The binder covers a patch of helices and loops on a bacterial class I SAM-dependent methyltransferase, a surface of tyrosines, histidines and both positive and negative charges. Every structure and outcome here is a computer prediction, not a measurement.

Target: MNHHCKICGSQTREIVIETLGAAYYYCEACEFIAKDENLKLSHEEELGIYETHENSIEDPRYVAYFKKFLDAAVFNHYPKPGYGLDFGSGPSPVLATLLERDYGLTMDIYDHFYSPQKVYVGKKYDLVTSTEVVEHLDDPLAYFSLFESLLKDEGILSIMTLFHHNDNNAFRTWHYVRDQSHRSFYTVKTLEVIAEKTGLELIDTNHHRYSTFRKS

Starting binder, 92 residues: MLKKEPRKSDDGNRIILRDDNVIATLDEDGYLSIEVIDDDGIIYVFTIKTSQLKGIDIESFKDLEALIEALYDNGLIEEWEIHFLLDFIEER

Backbone model:
Amino acid sequence: MNHHCKICGSQTREIVIETLGAAYYYCEACEFIAKDENLKLSHEEELGIYETHENSIEDPRYVAYFKKFLDAAVFNHYPKPGYGLDFGSGPSPVLATLLERDYGLTMDIYDHFYSPQKVYVGKKYDLVTSTEVVEHLDDPLAYFSLFESLLKDEGILSIMTLFHHNDNNAFRTWHYVRDQSHRSFYTVKTLEVIAEKTGLELIDTNHHRYSTFRKS
Amino acid sequence: MLKKEPRKSDDGNRIILRDDNVIATLDEDGYLSIEVIDDDGIIYVFTIKTSQLKGIDIESFKDLEALIEALYDNGLIEEWEIHFLLDFIEER
């Protein structure tokens, strides 16, 4: 059986989680983990997972959740004032609303399910944010290349996705893998390799779930 | 182990687990409240009706991480909520 890493092309090892009926492929070279491609959810199945929750800018806890991310992964790097895109903005675009209301940016939004018009075509941004999105991607390199192409020179890309522990036993019992829509799992090493392949520079991470890239 | 009974809070709730920044209390009506305090002193409260945890003894958990993961596994808190709560515990 010859499965190759979607990120770096190295041969992978299979991880089977029988309680989930799912197989995953671990790359020892760049630490990327991919869910078996044959287990992809339908559009309707995936949307059903997302529609079980209602989150609002009026919830100060949800606002604090995003403000921690913004403080650490965006504004600690002093982006230029201006124009941003929130990629995967969800049913209520709370992050984009906070950026406009509290930080003075002009924001576009995109979400495959909730705001599917590709308003970003032909534009370049000072800031691209994507929170709780990249773990759902089938082809991370294609999307990170898209993000790079959407940035102005010196623009920043700020990502939130929970990093796996690089420990197969921990992976098997990890709450993040139990979401059936999660299919791509990263470490800092994975993100460094992605940055090299897409022309981004990884400039910061909290080594937990925040990462910040710059387009040079 | 000489772990004492959780103390009641000022409003009569019973403390079942705590650390420096997080306190879990159970009231007489069966509501579990998890209070977190951020670095600026702002308090956030998550309240869960424990009747939704059928077959689970809310007082059996050894620590706050185990309690919070059980809430998530039973669908009582969302992905952002477990991440938010665990940040206050993992800062130690």

Each variant makes swaps in the reference, the best binder so far.

Q: Binder loop residue E78 touches target H53 and hydrogen-bonds to N55, while H83, in the second helix, rests on target L162 and Y176. Is the E78Q/H83D variant predicted to bind more strongly?

A: Yes, it appears to, and it becomes the reference. Q78 keeps both contacts. D83 hydrogen-bonds to target H175, despite nearing the negative E132, and binder D87 gains a bond to target H208. These bonds may help, but neither swap can be credited alone.

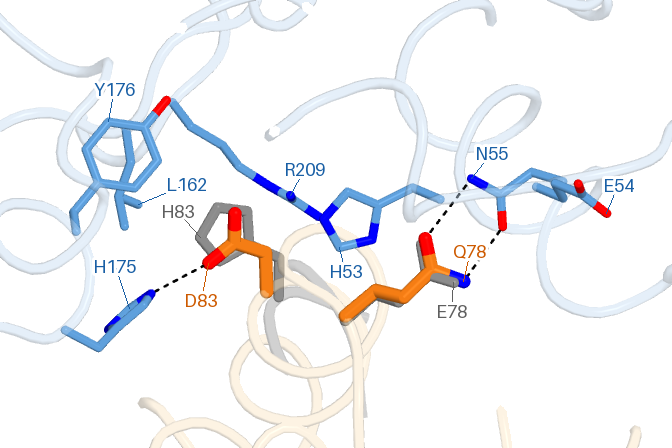
H83D and E78Q near target H53, N55 and H175, with old side chains gray, new ones orange and target residues blue. Each close-up shows one of several predicted models, with close polar atoms joined by dashes; the text follows the consensus of the predictions, so the two can differ.

Q: Binder D73, in the first helix, forms a salt bridge with target R178, and D87, in the second, with target K68 and R209. How should D73Y/D87Q rank against the reference?

A: Far below it in predicted binding. Y73 contacts target H175, R178 and the T173 backbone, but Q87 only grazes its neighbors. Losing both acids' salt bridges is the likely cost.

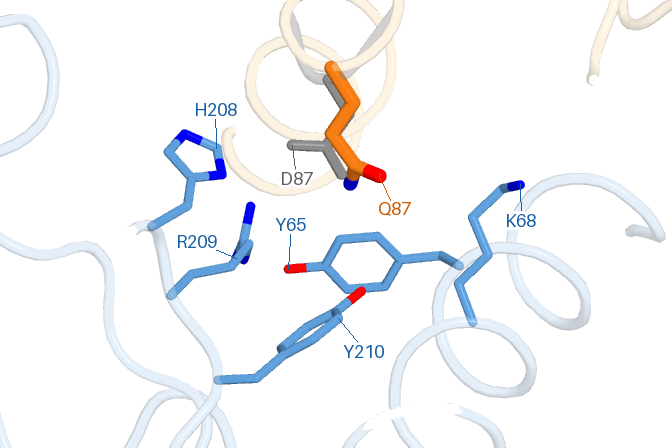
D87Q beside target K68, H208 and R209.

Q: Binder E69, in the first helix, pairs with target R178, D83 bonds to target H175, and F84, in the second helix, lies against target A64 and Y65. Is E69Q/D83H/F84L likely to harm binding?

A: Yes, the predicted harm is large. Q69 loses the salt bridge, H83 trades its hydrogen bond for contact with target L162 and R209, and L84 leaves target A64. Bonds to target H182 and H208 also vanish, so the damage seems widely spread.

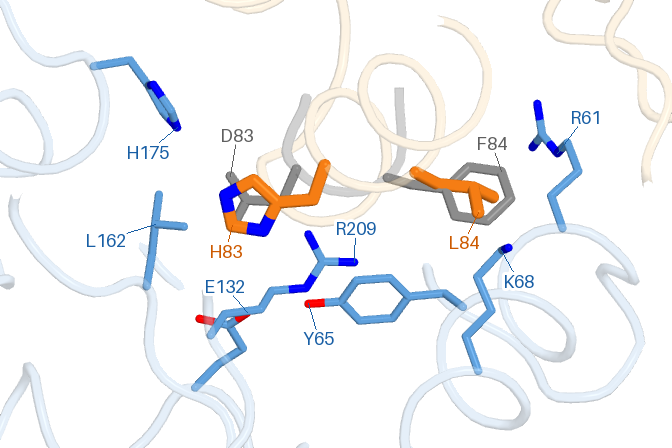
D83H and F84L near target Y65, L162 and H175.

Q: Binder Y44, on the fourth strand, covers target P60, R61 and A64. In the second helix, L86 grazes target H175 and D87 holds its salt bridges. Is Y44H/L86E/D87S predicted to bind more strongly?

A: No, it appears weaker. H44 reaches only target R61, E86 has no lasting contact, and S87 loses the bridges. New polar contacts from binder E79 and D83 apparently cannot compensate.

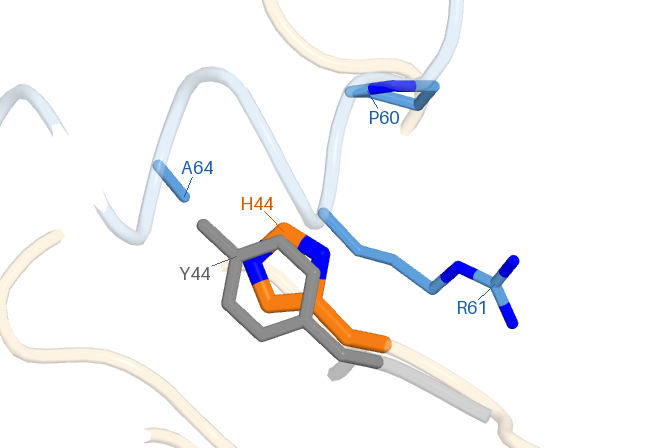
Y44H beside target P60, R61 and A64.

Q: Binder F46, on the fourth strand, touches target R61, and D73 pairs with target R178. E79, in the second helix, bonds to target H182 amid the acids E132, E135 and D179. Where should F46M/D73N/E79L rank?

A: Far below the reference, with no reliable binding arrangement predicted. Relieving charge repulsion may not repay the loss of a ring, a salt bridge and a hydrogen bond.

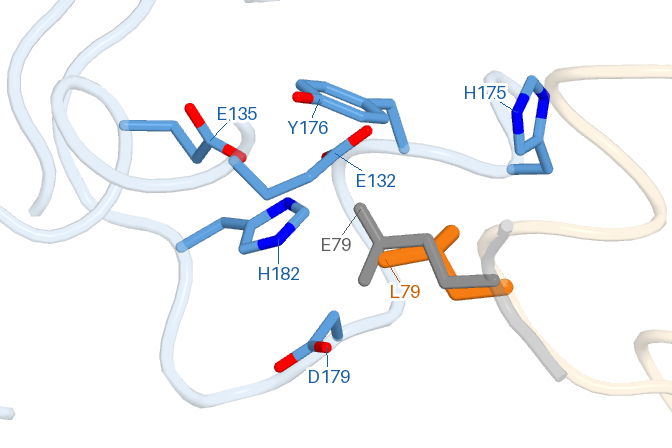
E79L near target E132, E135, D179 and H182.

Q: Binder Y44 covers target P60, R61 and A64, while Y72, in the first helix, leans on target H175. Is Y44Q/Y72H likely to be harmful?

A: Yes, severely so in the prediction, which cannot place the binder with confidence. Smaller, more polar side chains plausibly offer too little packing surface.

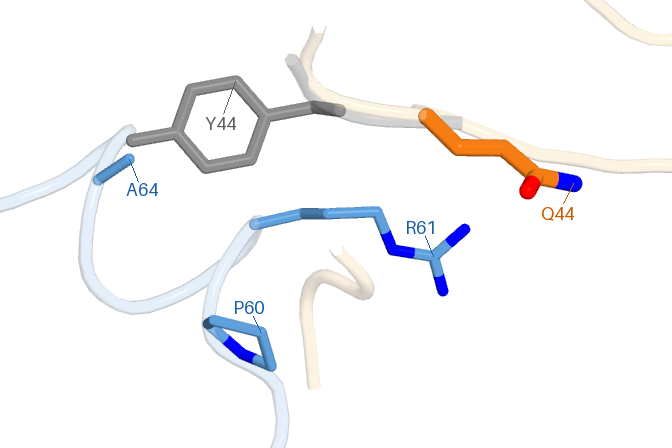
Y44Q near target P60, R61 and A64, with the variant laid onto the earlier design's pose.

Q: Binder Y44 and F84 both touch target A64, and E69 pairs with target R178. Is Y44T/E69Q/F84I predicted to bind more strongly?

A: No, it appears much weaker. T44 only brushes target R61, Q69 touches R178 without a salt bridge, and I84 keeps target Y65 but leaves A64. Short, branched side chains probably cover this helix less well than rings.

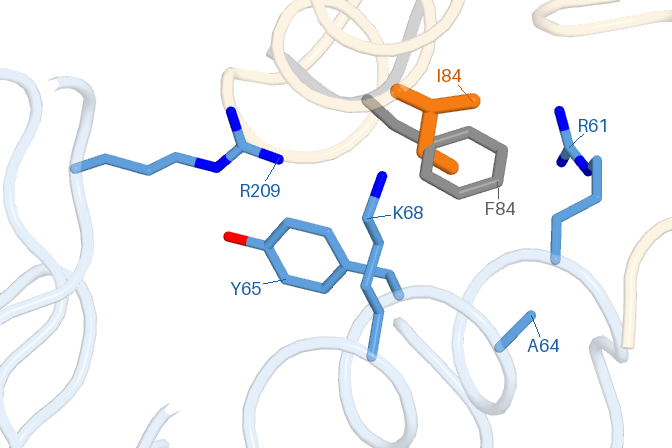
F84I beside target R61, A64 and Y65.

Q: In the binder's second helix, E81 grazes target R61, F84 rests on target A64 and Y65, and D87 pairs with target K68 and R209. How should E81M/F84K/D87E rank?

A: Far below the reference, and no dependable complex is predicted. Lysine would replace a ring with positive charge near target R61 and K68, a possible cause, though the longer acid may also fit poorly.

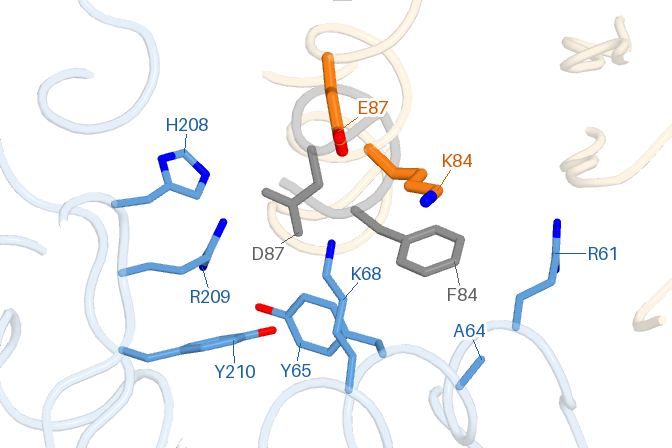
F84K and D87E near target Y65, K68 and R209.

Q: Binder I16 on the first strand, T47 on the fourth and D63 in a loop have no lasting target contact. Is I16L/T47P/D63T likely to harm binding?

A: No, it is predicted to be beneficial and becomes the reference. P47 brushes target R61 and binder D87 settles against target K68, while L16 and T63 stay clear. These small contact changes do not explain the gain.

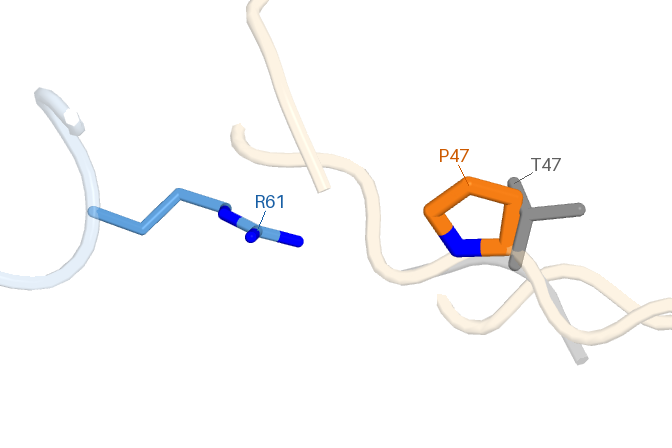
T47P beside target R61.

Q: Binder I56 sits in a loop without steady target contact, and I82, in the second helix, touches target H175. Is I56L/I82L predicted to bind more strongly?

A: No, it appears weaker. L56 stays clear and L82 still meets target H175, but binder E79 loses its bond to target H182. Altered side-chain shape may nudge the helix.

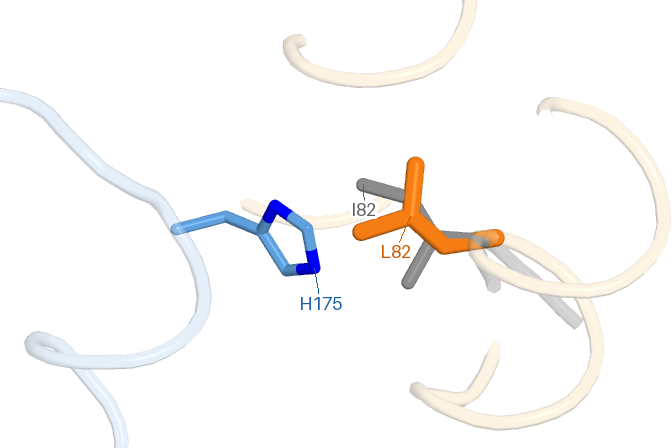
I82L beside target H175.

Q: Binder F46 lies against target R61, and the terminal R92 has no steady partner. Where should F46Q/R92L rank?

A: Far below the reference in predicted binding. Q46 hydrogen-bonds to target R61 and L92 stays clear. Despite new salt bridges elsewhere, binder Y44 slips off target P60 and A64, suggesting that F46 supports the neighboring packing.

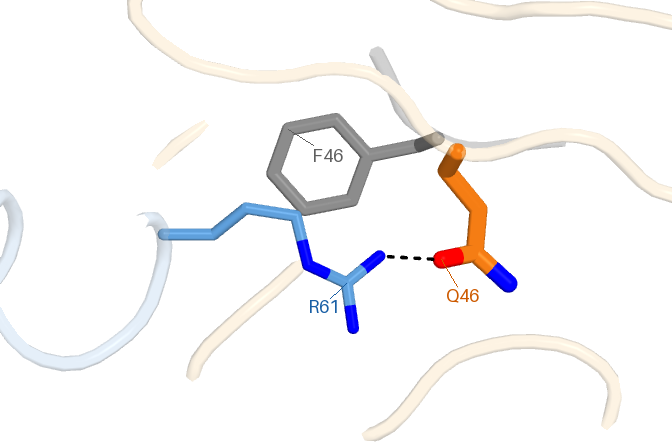
F46Q beside target R61.

Q: Binder F46 touches target R61, and Q78 meets target H53 and bonds to N55. Is F46Y/Q78D likely to be harmful?

A: Yes, the expected loss is large. Y46 keeps its contact, but D78 loses the bond to target N55, perhaps being shorter than the glutamate and glutamine that make it. Binder F84 and D87 also stop packing against target K68, and the added hydroxyl may share the blame.

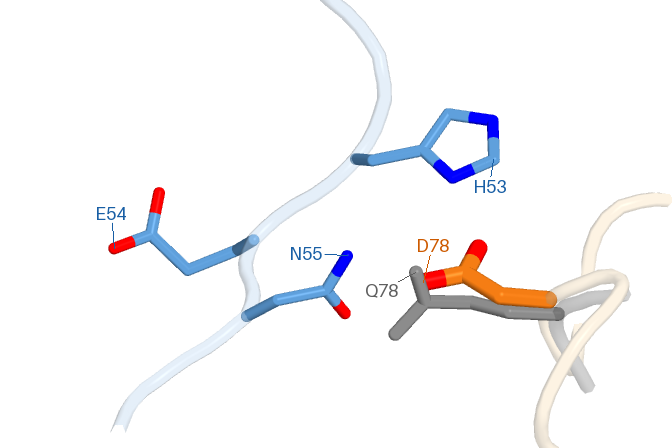
Q78D near target H53 and N55.

Q: Binder Y44 covers target P60, R61 and A64, D87 engages target K68, H208 and R209, and R92 has no steady partner. Is Y44G/D87N/R92A predicted to bind more strongly?

A: No, it appears far weaker, with no trustworthy placement. Removing a ring and a charge probably undermines two anchors at once.

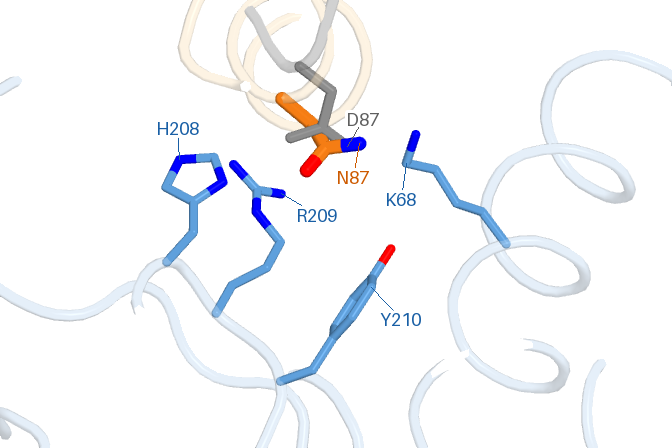
D87N near target K68, H208 and R209.

Q: Binder loop residue K3 has no steady contact, E69 now only grazes target H175 and R178, and I82 touches target H175. How should K3Q/E69R/I82Y rank?

A: Below the reference in predicted binding. Q3 stays clear and Y82 keeps its contact. R69 bonds to the target T173 backbone but brings positive charge near R178, and binder E79 loses its bond to target H182. Either could contribute.

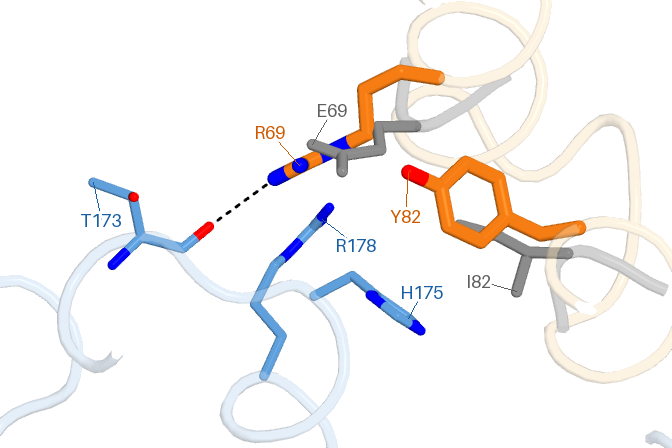
E69R and I82Y near target T173, H175 and R178.

Q: Binder D87 engages target K68, H208 and R209, and its helix neighbor F88 brushes K68. Is D87K/F88N likely to harm binding?

A: Yes, heavy harm is predicted. K87 touches only target H208, N88 has no steady contact, and binder F84 leaves target A64 and K68. Lysine probably suits this positive patch poorly, even with new salt bridges forming elsewhere.

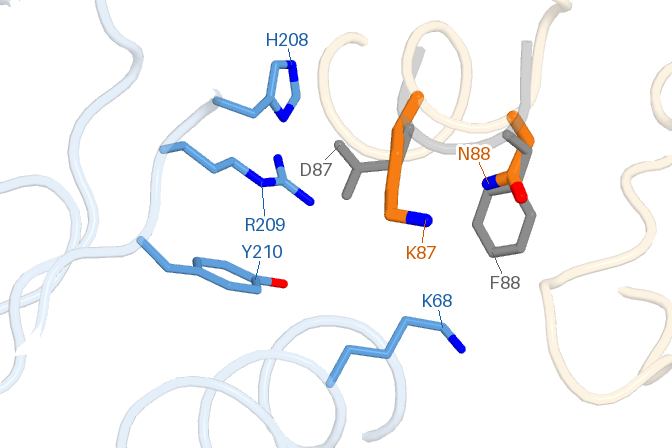
D87K and F88N near target K68, H208 and R209.

Q: Binder K3 has no steady contact and Y44 covers target P60, R61 and A64. W80, in the second helix, bonds to target N55 and nestles against R61, Y62 and Y65. Is K3L/Y44W/W80I predicted to bind more strongly?

A: No, it appears much weaker, and its position is uncertain. Isoleucine lacks tryptophan's broad ring and hydrogen-bond donor, a plausible cause, though the bulkier W44 may also interfere.

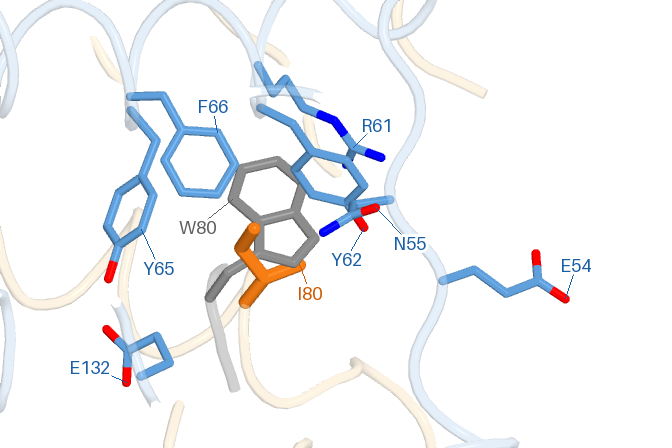
W80I near target N55, R61, Y62 and Y65.

The best design carries E78Q, H83D, I16L, T47P and D63T. It has a confidently modelled interface and better predicted binding than the start.

Final binder: MLKKEPRKSDDGNRILLRDDNVIATLDEDGYLSIEVIDDDGIIYVFPIKTSQLKGIDIESFKTLEALIEALYDNGLIQEWEIDFLLDFIEER

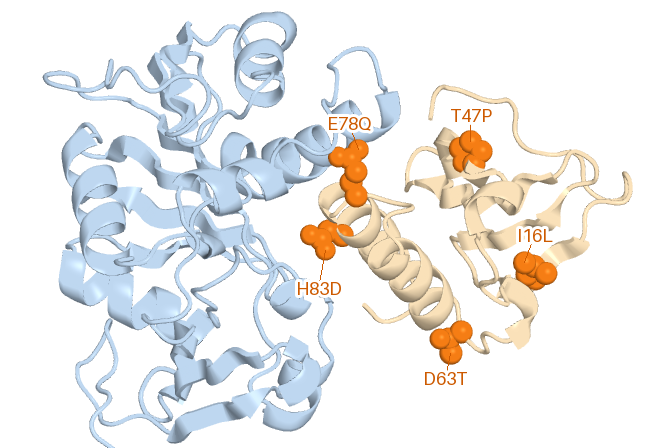
The final complex, with the target pale blue, the binder pale orange and side chains that differ from the start as orange spheres.

Because swaps come in groups, preferences at single positions are inferences. The predictions favor aromatic binder residues Y44, F46, W80 and F84 over the target helix spanning P60 to K68, with Y72 and I82 against target H175. They favor aspartates at binder 73, facing target R178, and at 87, facing target K68, H208 and R209. Hydrogen bonds from binder Q78, E79 and D83 to target N55, H182 and H175 complete the interface, even with target acids nearby.

The predictions argue against shrinking the rings, shortening binder residue 78, neutralizing the two salt-bridging aspartates, or placing positive charge beside target K68, R178 or R209.